# Fitting a helical minibinder to a DUF4258 protein

How does a binder grip a surface that mixes oily side chains with positive charges? This site on a DUF4258 domain-containing protein from Rhizobiales bacterium UBA3134 spreads both across helix and loops.

Target sequence: MLTDPSPAAAPMSARQAEAFFRYLLASERLRLDFAGHARTRLGERALSANDVRTLLGEGRVMSSPRRVDGLGRSKYTLEGGIAGLDDAPPATARIVVLAAPRQPLVRVLTAMRVADRSSR

Starting binder, 67 residues: SEELLRRGLDAAREFARLFEELDRREPRLGREEAARMQSRVYDALEVAVRLRSEVVRAAREEARRQQ

Here is the predicted structure of the unmutated complex.
Amino acid sequence: MLTDPSPAAAPMSARQAEAFFRYLLASERLRLDFAGHARTRLGERALSANDVRTLLGEGRVMSSPRRVDGLGRSKYTLEGGIAGLDDAPPATARIVVLAAPRQPLVRVLTAMRVADRSSR
Amino acid sequence: SEELLRRGLDAAREFARLFEELDRREPRLGREEAARMQSRVYDALEVAVRLRSEVVRAAREEARRQQ
């Protein structure tokens, strides 16, 4: 059941988290929440909640999990392609999320567009 | 192919079965037993997601051939 147990469970690995995020999106169980300044950063960087969903469904988890609280949540960094602004070519975006095993709630901590090396 | 789709559906069903079993049994399991079951559940999920991706890719290739 996708509930909030008192978790003693080990963090999901990067591969397991990728599969879980894809499952949550495909099963329509995903619940997104945006921490503090994350929603402001989305606006500043012309990123949408749909771009975040694209990363969760098609992106790669780039980091090992790091447990960040006693509720079993860990940080995961995802990167992947998103549609370009207006007529611009596709871009790469990065998000950092908090997630825990079997929990449908995924909290976005930050989001950004990843510029290539020439643009810094 | 029809066999790839069938294997993908079987993998999805196996994941769902294991996930429900974990939910049912977890209150009665010790921490390490629950962690081991969770690992198996997520390994099954990884297989199911991988096969689904292969099914989608195969369907796209077939559609291109028929244009």

All structures and outcomes here are computed predictions, not measurements. Each round alters the parent sequence, the best design so far, which stays unless a variant beats it. Changes always name binder residues.

## Charged contacts and the binder's second helix

Problem 1. Binder D23 forms a salt bridge with target R102, and binder E46 lies against target R15. Where does D23->N with E46->N stand relative to the parent sequence?

Solution. Far behind in predicted binding, with no reliable placement. Removing two negative charges near arginines may cost attraction.

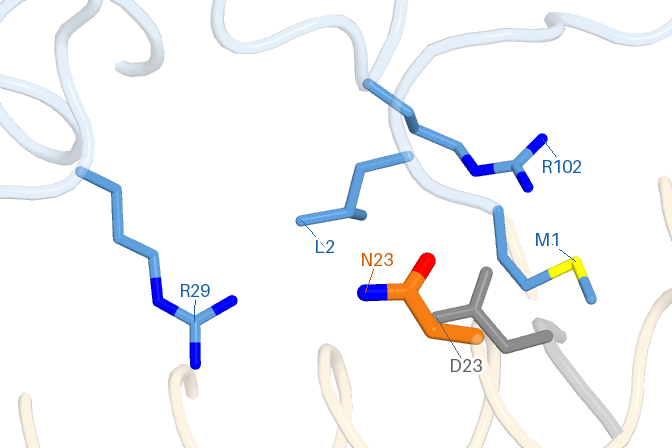
D23->N, with the old side chain gray, the new one orange, and target M1, L2, R29 and R102 blue. In every panel, a dashed line is a polar contact in that particular model; some don't hold up in repeat predictions, and the text doesn't count them.

Problem 2. Binder Y42 touches target M12, Q16, F20, P101 and R102, hydrogen-bonding to the R102 backbone. Binder D43 grazes target Q16. Would Y42->L with D43->N hurt binding?

Solution. Yes, it is predicted to hurt badly. The binder's position becomes uncertain, and neither change can be blamed alone.

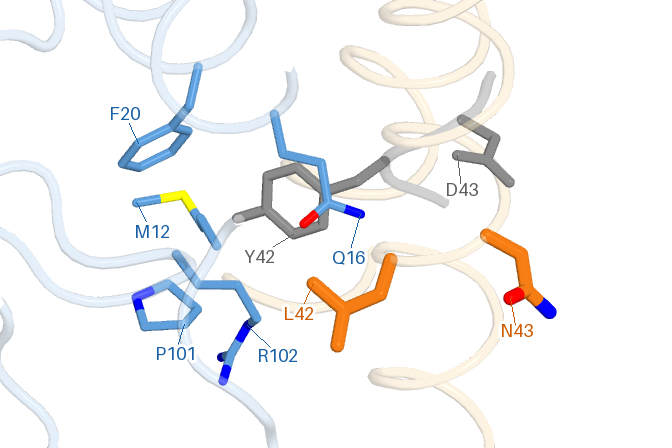
Y42->L and D43->N with target M12, Q16, F20, P101 and R102.

Problem 3. Binder E46 rests against target R15. Does E46->V sacrifice binding strength?

Solution. No, predicted strength improves greatly, and the change is kept. V46 meets target Q16 and A19, suggesting that a compact nonpolar group suits the surface around alanine's methyl.

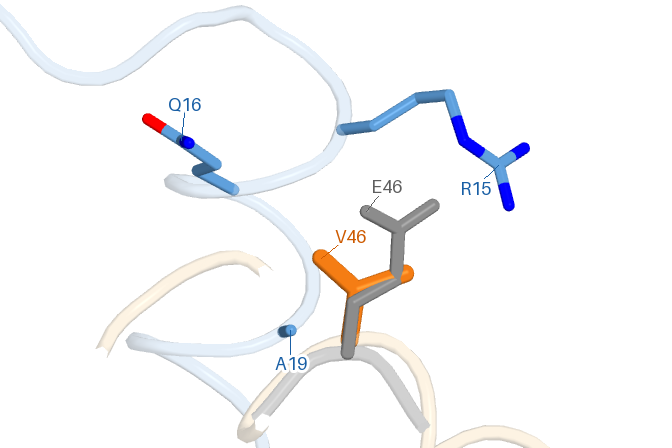
E46->V with target R15, Q16 and A19.

Problem 4. Binder Q38 hydrogen-bonds to the target's A10 backbone and touches its P101, while binder V46 covers target Q16 and A19. Where does Q38->L with V46->A stand?

Solution. Far behind the parent sequence, as modelled, without a dependable pose. Leucine's side chain cannot hydrogen-bond and alanine covers less surface, so either could matter.

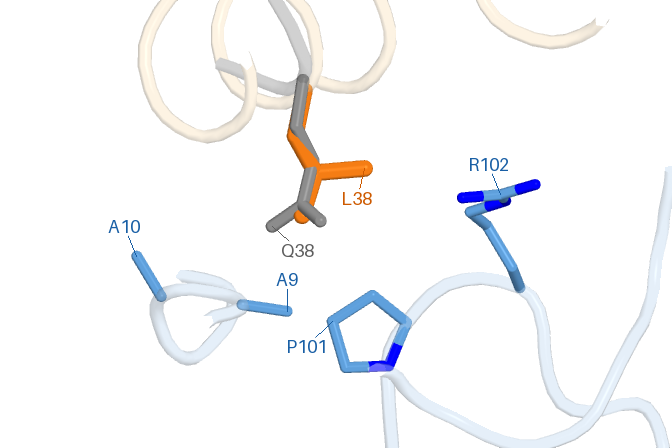
Q38->L, laid onto the earlier design's pose, with target A9, A10, P101 and R102.

Problem 5. Binder L45 nestles against target A19, F20 and Y23. Would L45->Y hurt binding?

Solution. Yes, a large loss is predicted. No clear docking emerges, perhaps because tyrosine's hydroxyl-tipped ring fits this hydrophobic patch poorly.

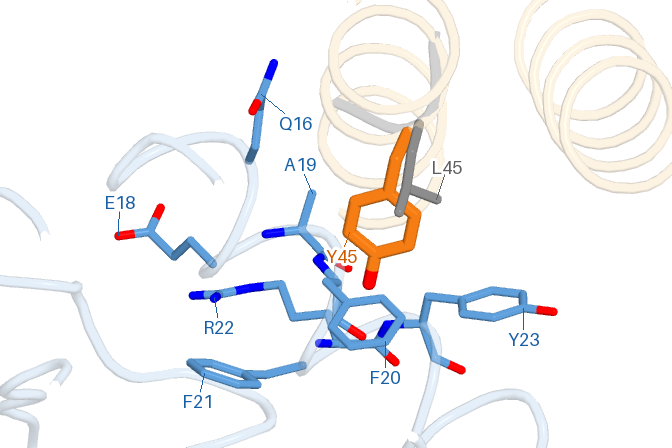
L45->Y, laid onto the earlier design's pose, with target residues including A19, F20 and Y23.

## Contacts across both binder helices

Problem 6. Binder F19 touches target M1, Y23 and R102, and binder Q38 meets target A10 and P101. Does F19->W with Q38->F sacrifice strength?

Solution. Yes, predicted strength falls sharply, and the placement is unreliable. Added bulk or the loss of glutamine's hydrogen bond could be responsible.

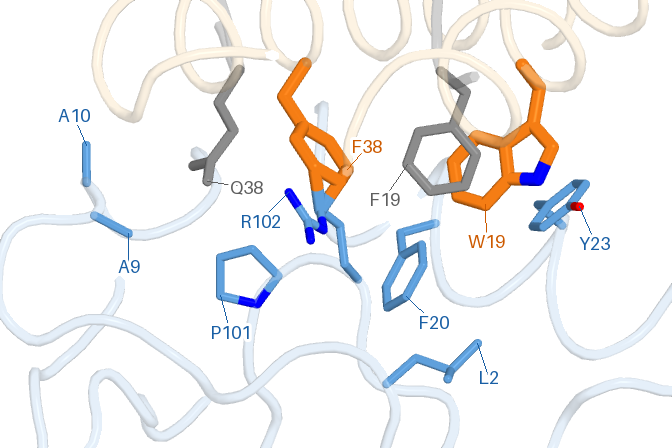
F19->W and Q38->F with target residues including A10, Y23, P101 and R102.

Problem 7. Binder R31 touches target A8, and binder V49 touches target A19 and R22. Where does R31->I with V49->A stand?

Solution. Far behind in the prediction, with no trustworthy pose. Trimming valine may weaken packing, but the arginine's loss could also count.

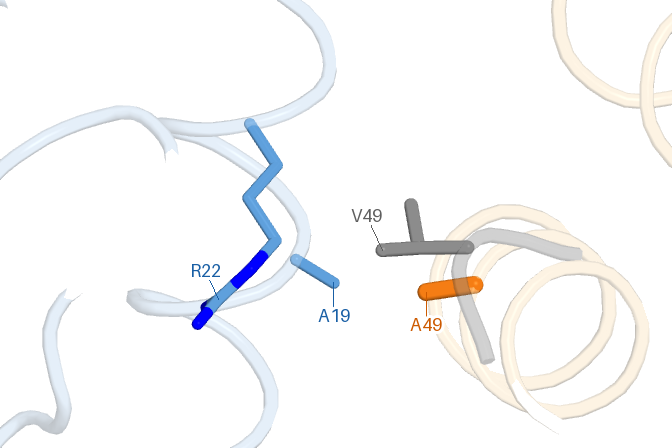
V49->A with target A19 and R22.

Problem 8. Binder F19 contacts target M1, Y23 and R102, and binder E26 forms a salt bridge with that arginine. Would F19->Y with E26->K hurt?

Solution. Yes, it is expected to hurt severely. The binder shifts: its Y19 hydrogen-bonds to target E18 and R22 and touches target A19, while its K26 brushes target G57. Reversing a charge beside target R102 may encourage the move.

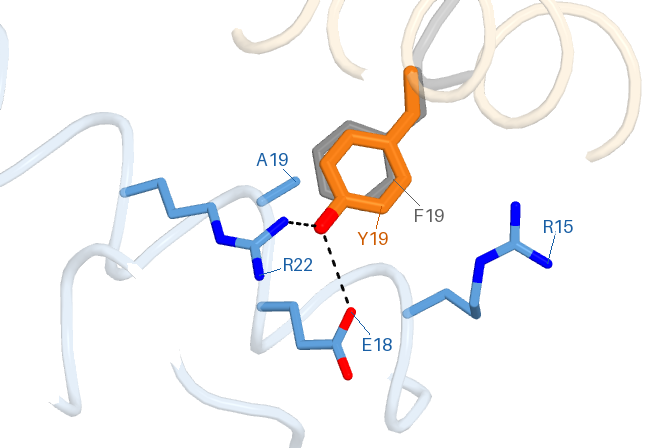
F19->Y, with the old binder laid onto the new pose, and target R15, E18, A19 and R22.

Problem 9. Binder F15 leans on target Y23, and binder F19 on target M1, Y23 and R102. Does F15->L with F19->H sacrifice strength?

Solution. Yes, much of the predicted strength goes. The pose is uncertain, possibly because target Y23 loses hydrophobic cover.

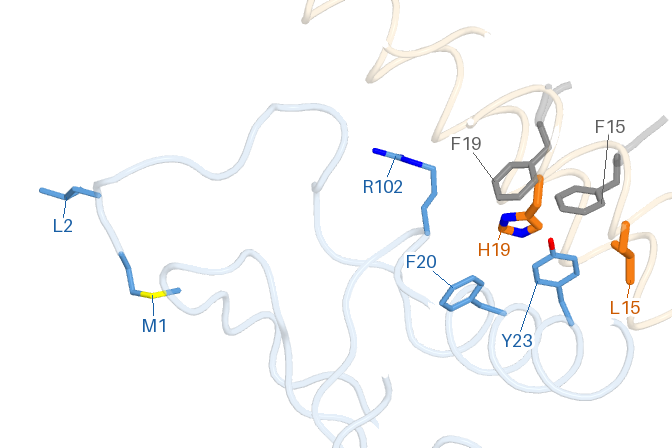
F19->H and F15->L with target M1, L2, F20, Y23 and R102.

## Around target R102

Problem 10. Binder L22 only just reaches target R102. Where does L22->I stand relative to the parent sequence?

Solution. Far behind in predicted binding. Yet I22 settles against that arginine, and binder A12 gains contact with target S27. These contacts do not explain the loss.

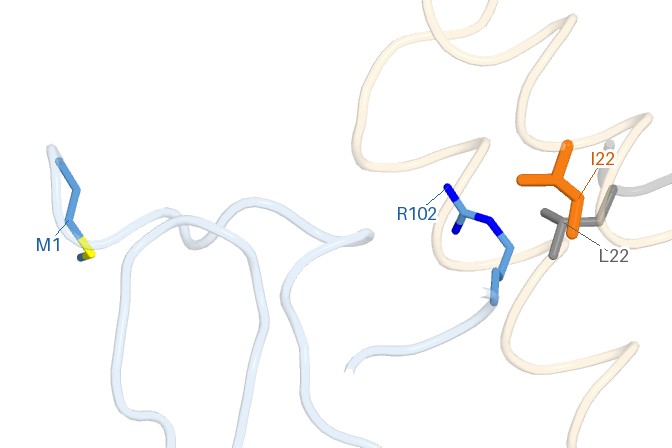
L22->I with target M1 and R102.

Problem 11. Binder L22 skims target R102. Binder Y42 touches target M12, Q16, F20 and P101 and hydrogen-bonds to the R102 backbone. Would L22->F with Y42->L hurt?

Solution. No, it is predicted to help, and both changes carry forward. Binder F22 lies against target R102, binder L42 touches target M12, Q16 and P101, and binder E26 gains a hydrogen bond to target S6. Aromatic faces suit arginine, which may contribute. Y42->L fares badly in round 2 with another partner and parent sequence, so its own effect remains unknown.

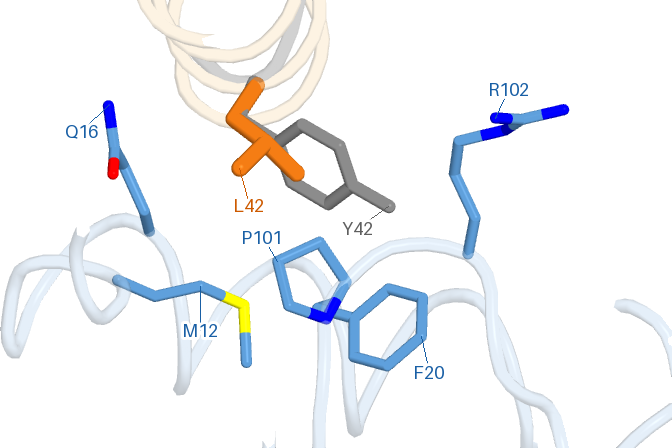
Y42->L with target M12, Q16, F20, P101 and R102.

Problem 12. Binder F19 now touches only target R102, and binder R28 has no consistent target contact. Does F19->D with R28->G sacrifice strength?

Solution. No, predicted strength improves, and both join the parent sequence. D19 touches target M1, hydrogen-bonds to its backbone and forms a salt bridge with target R102, while binder E26 loses its own bridge there. G28 still makes no lasting contact. The aspartate's pairing is a plausible cause, though it is never tested alone.

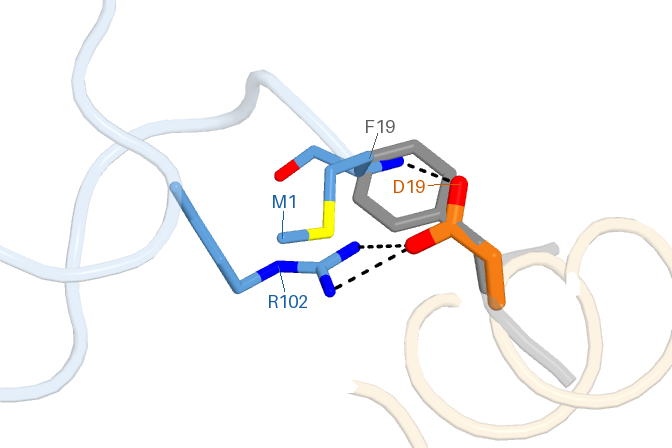
F19->D with target M1 and R102.

## Along the target helix

Problem 13. Binder L45 sits against target A19 and Y23. Where does L45->I stand?

Solution. Far behind, as computed. I45 keeps both contacts and adds target F20, and binder V49 reaches target Y23, so contacts alone offer no explanation. Since tyrosine also loses here, leucine's particular shape may matter.

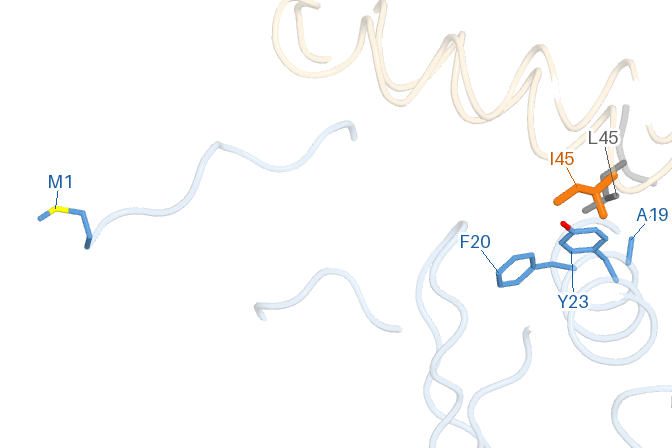
L45->I with target M1, A19, F20 and Y23.

Problem 14. Binder S39 hydrogen-bonds to target Q16, and binder V46 touches target R15, Q16 and A19. Would S39->N with V46->E hurt?

Solution. Yes, a steep loss is predicted. N39 keeps the hydrogen bond. E46 touches target R15 and A19 and forms a salt bridge with the arginine, but leaves target Q16. Read with round 3, this suggests valine's fit outweighs a charge pair, though N39 may contribute.

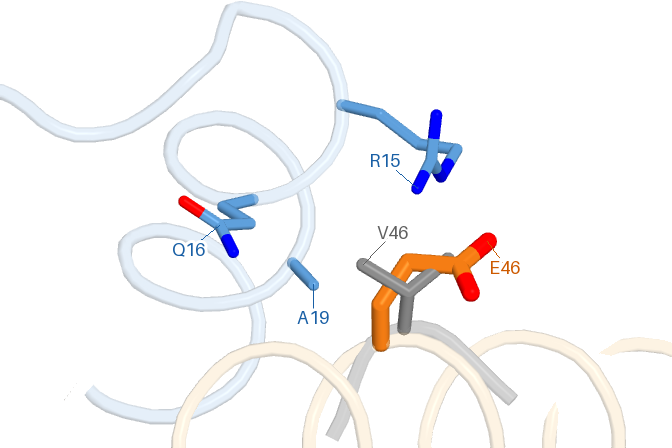
V46->E with target R15, Q16 and A19.

Problem 15. Binder V46 spans target R15, Q16 and A19. Does V46->F sacrifice strength?

Solution. Yes, modelled strength drops heavily. F46 retains target R15 and A19 but loses Q16, and binder R50 no longer sits near the like-charged target R15. Despite that relief, the ring probably fits less well than valine.

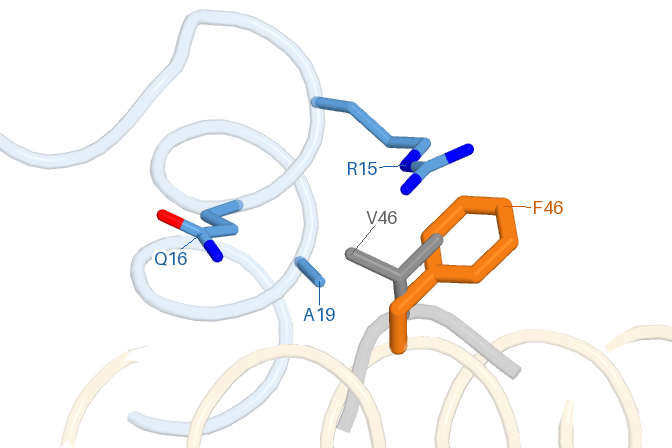
V46->F with target R15, Q16 and A19.

Problem 16. Binder L42 contacts target M12 and Q16. Where does L42->V stand?

Solution. Far behind the parent sequence in predicted binding, with no settled placement. Valine may be too short to reach those residues.

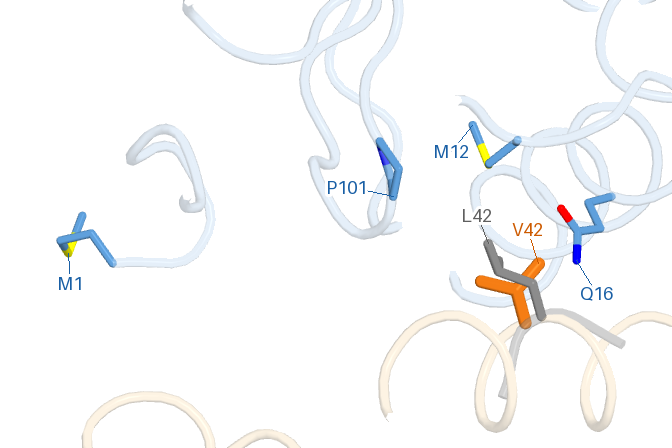
L42->V with target M1, M12, Q16 and P101.

## The whole interface

The best design carries F19->D, L22->F, R28->G, Y42->L and E46->V. It is predicted to bind far better than the start, with a confidently modelled interface.

Final sequence: SEELLRRGLDAAREFARLDEEFDRREPGLGREEAARMQSRVLDALVVAVRLRSEVVRAAREEARRQQ

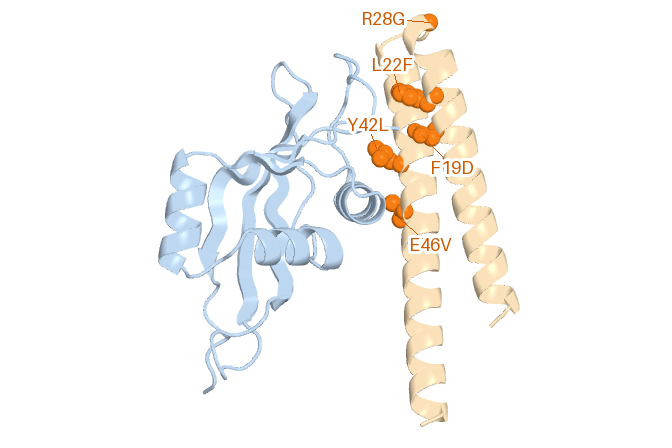
The final complex, with the target pale blue, the binder pale orange and side chains that differ from the start as orange spheres.

On the binder's second helix, the predictions favor closely sized aliphatic side chains: L42 against target M12 and Q16, L45 against target A19 and Y23, and V46 against target R15, Q16 and A19. On its first helix, they favor acidic D19 and D23 and aromatic F22 around target R102, although that evidence comes from paired changes. Similar paired evidence supports keeping the binder's aromatic F15, polar Q38, S39 and D43, and nonpolar V49.

They disfavor isoleucine at binder position 22 or 45, valine at 42, tyrosine at 45, and glutamate or phenylalanine at 46. Across this site, fit appears to count for more than extra contacts.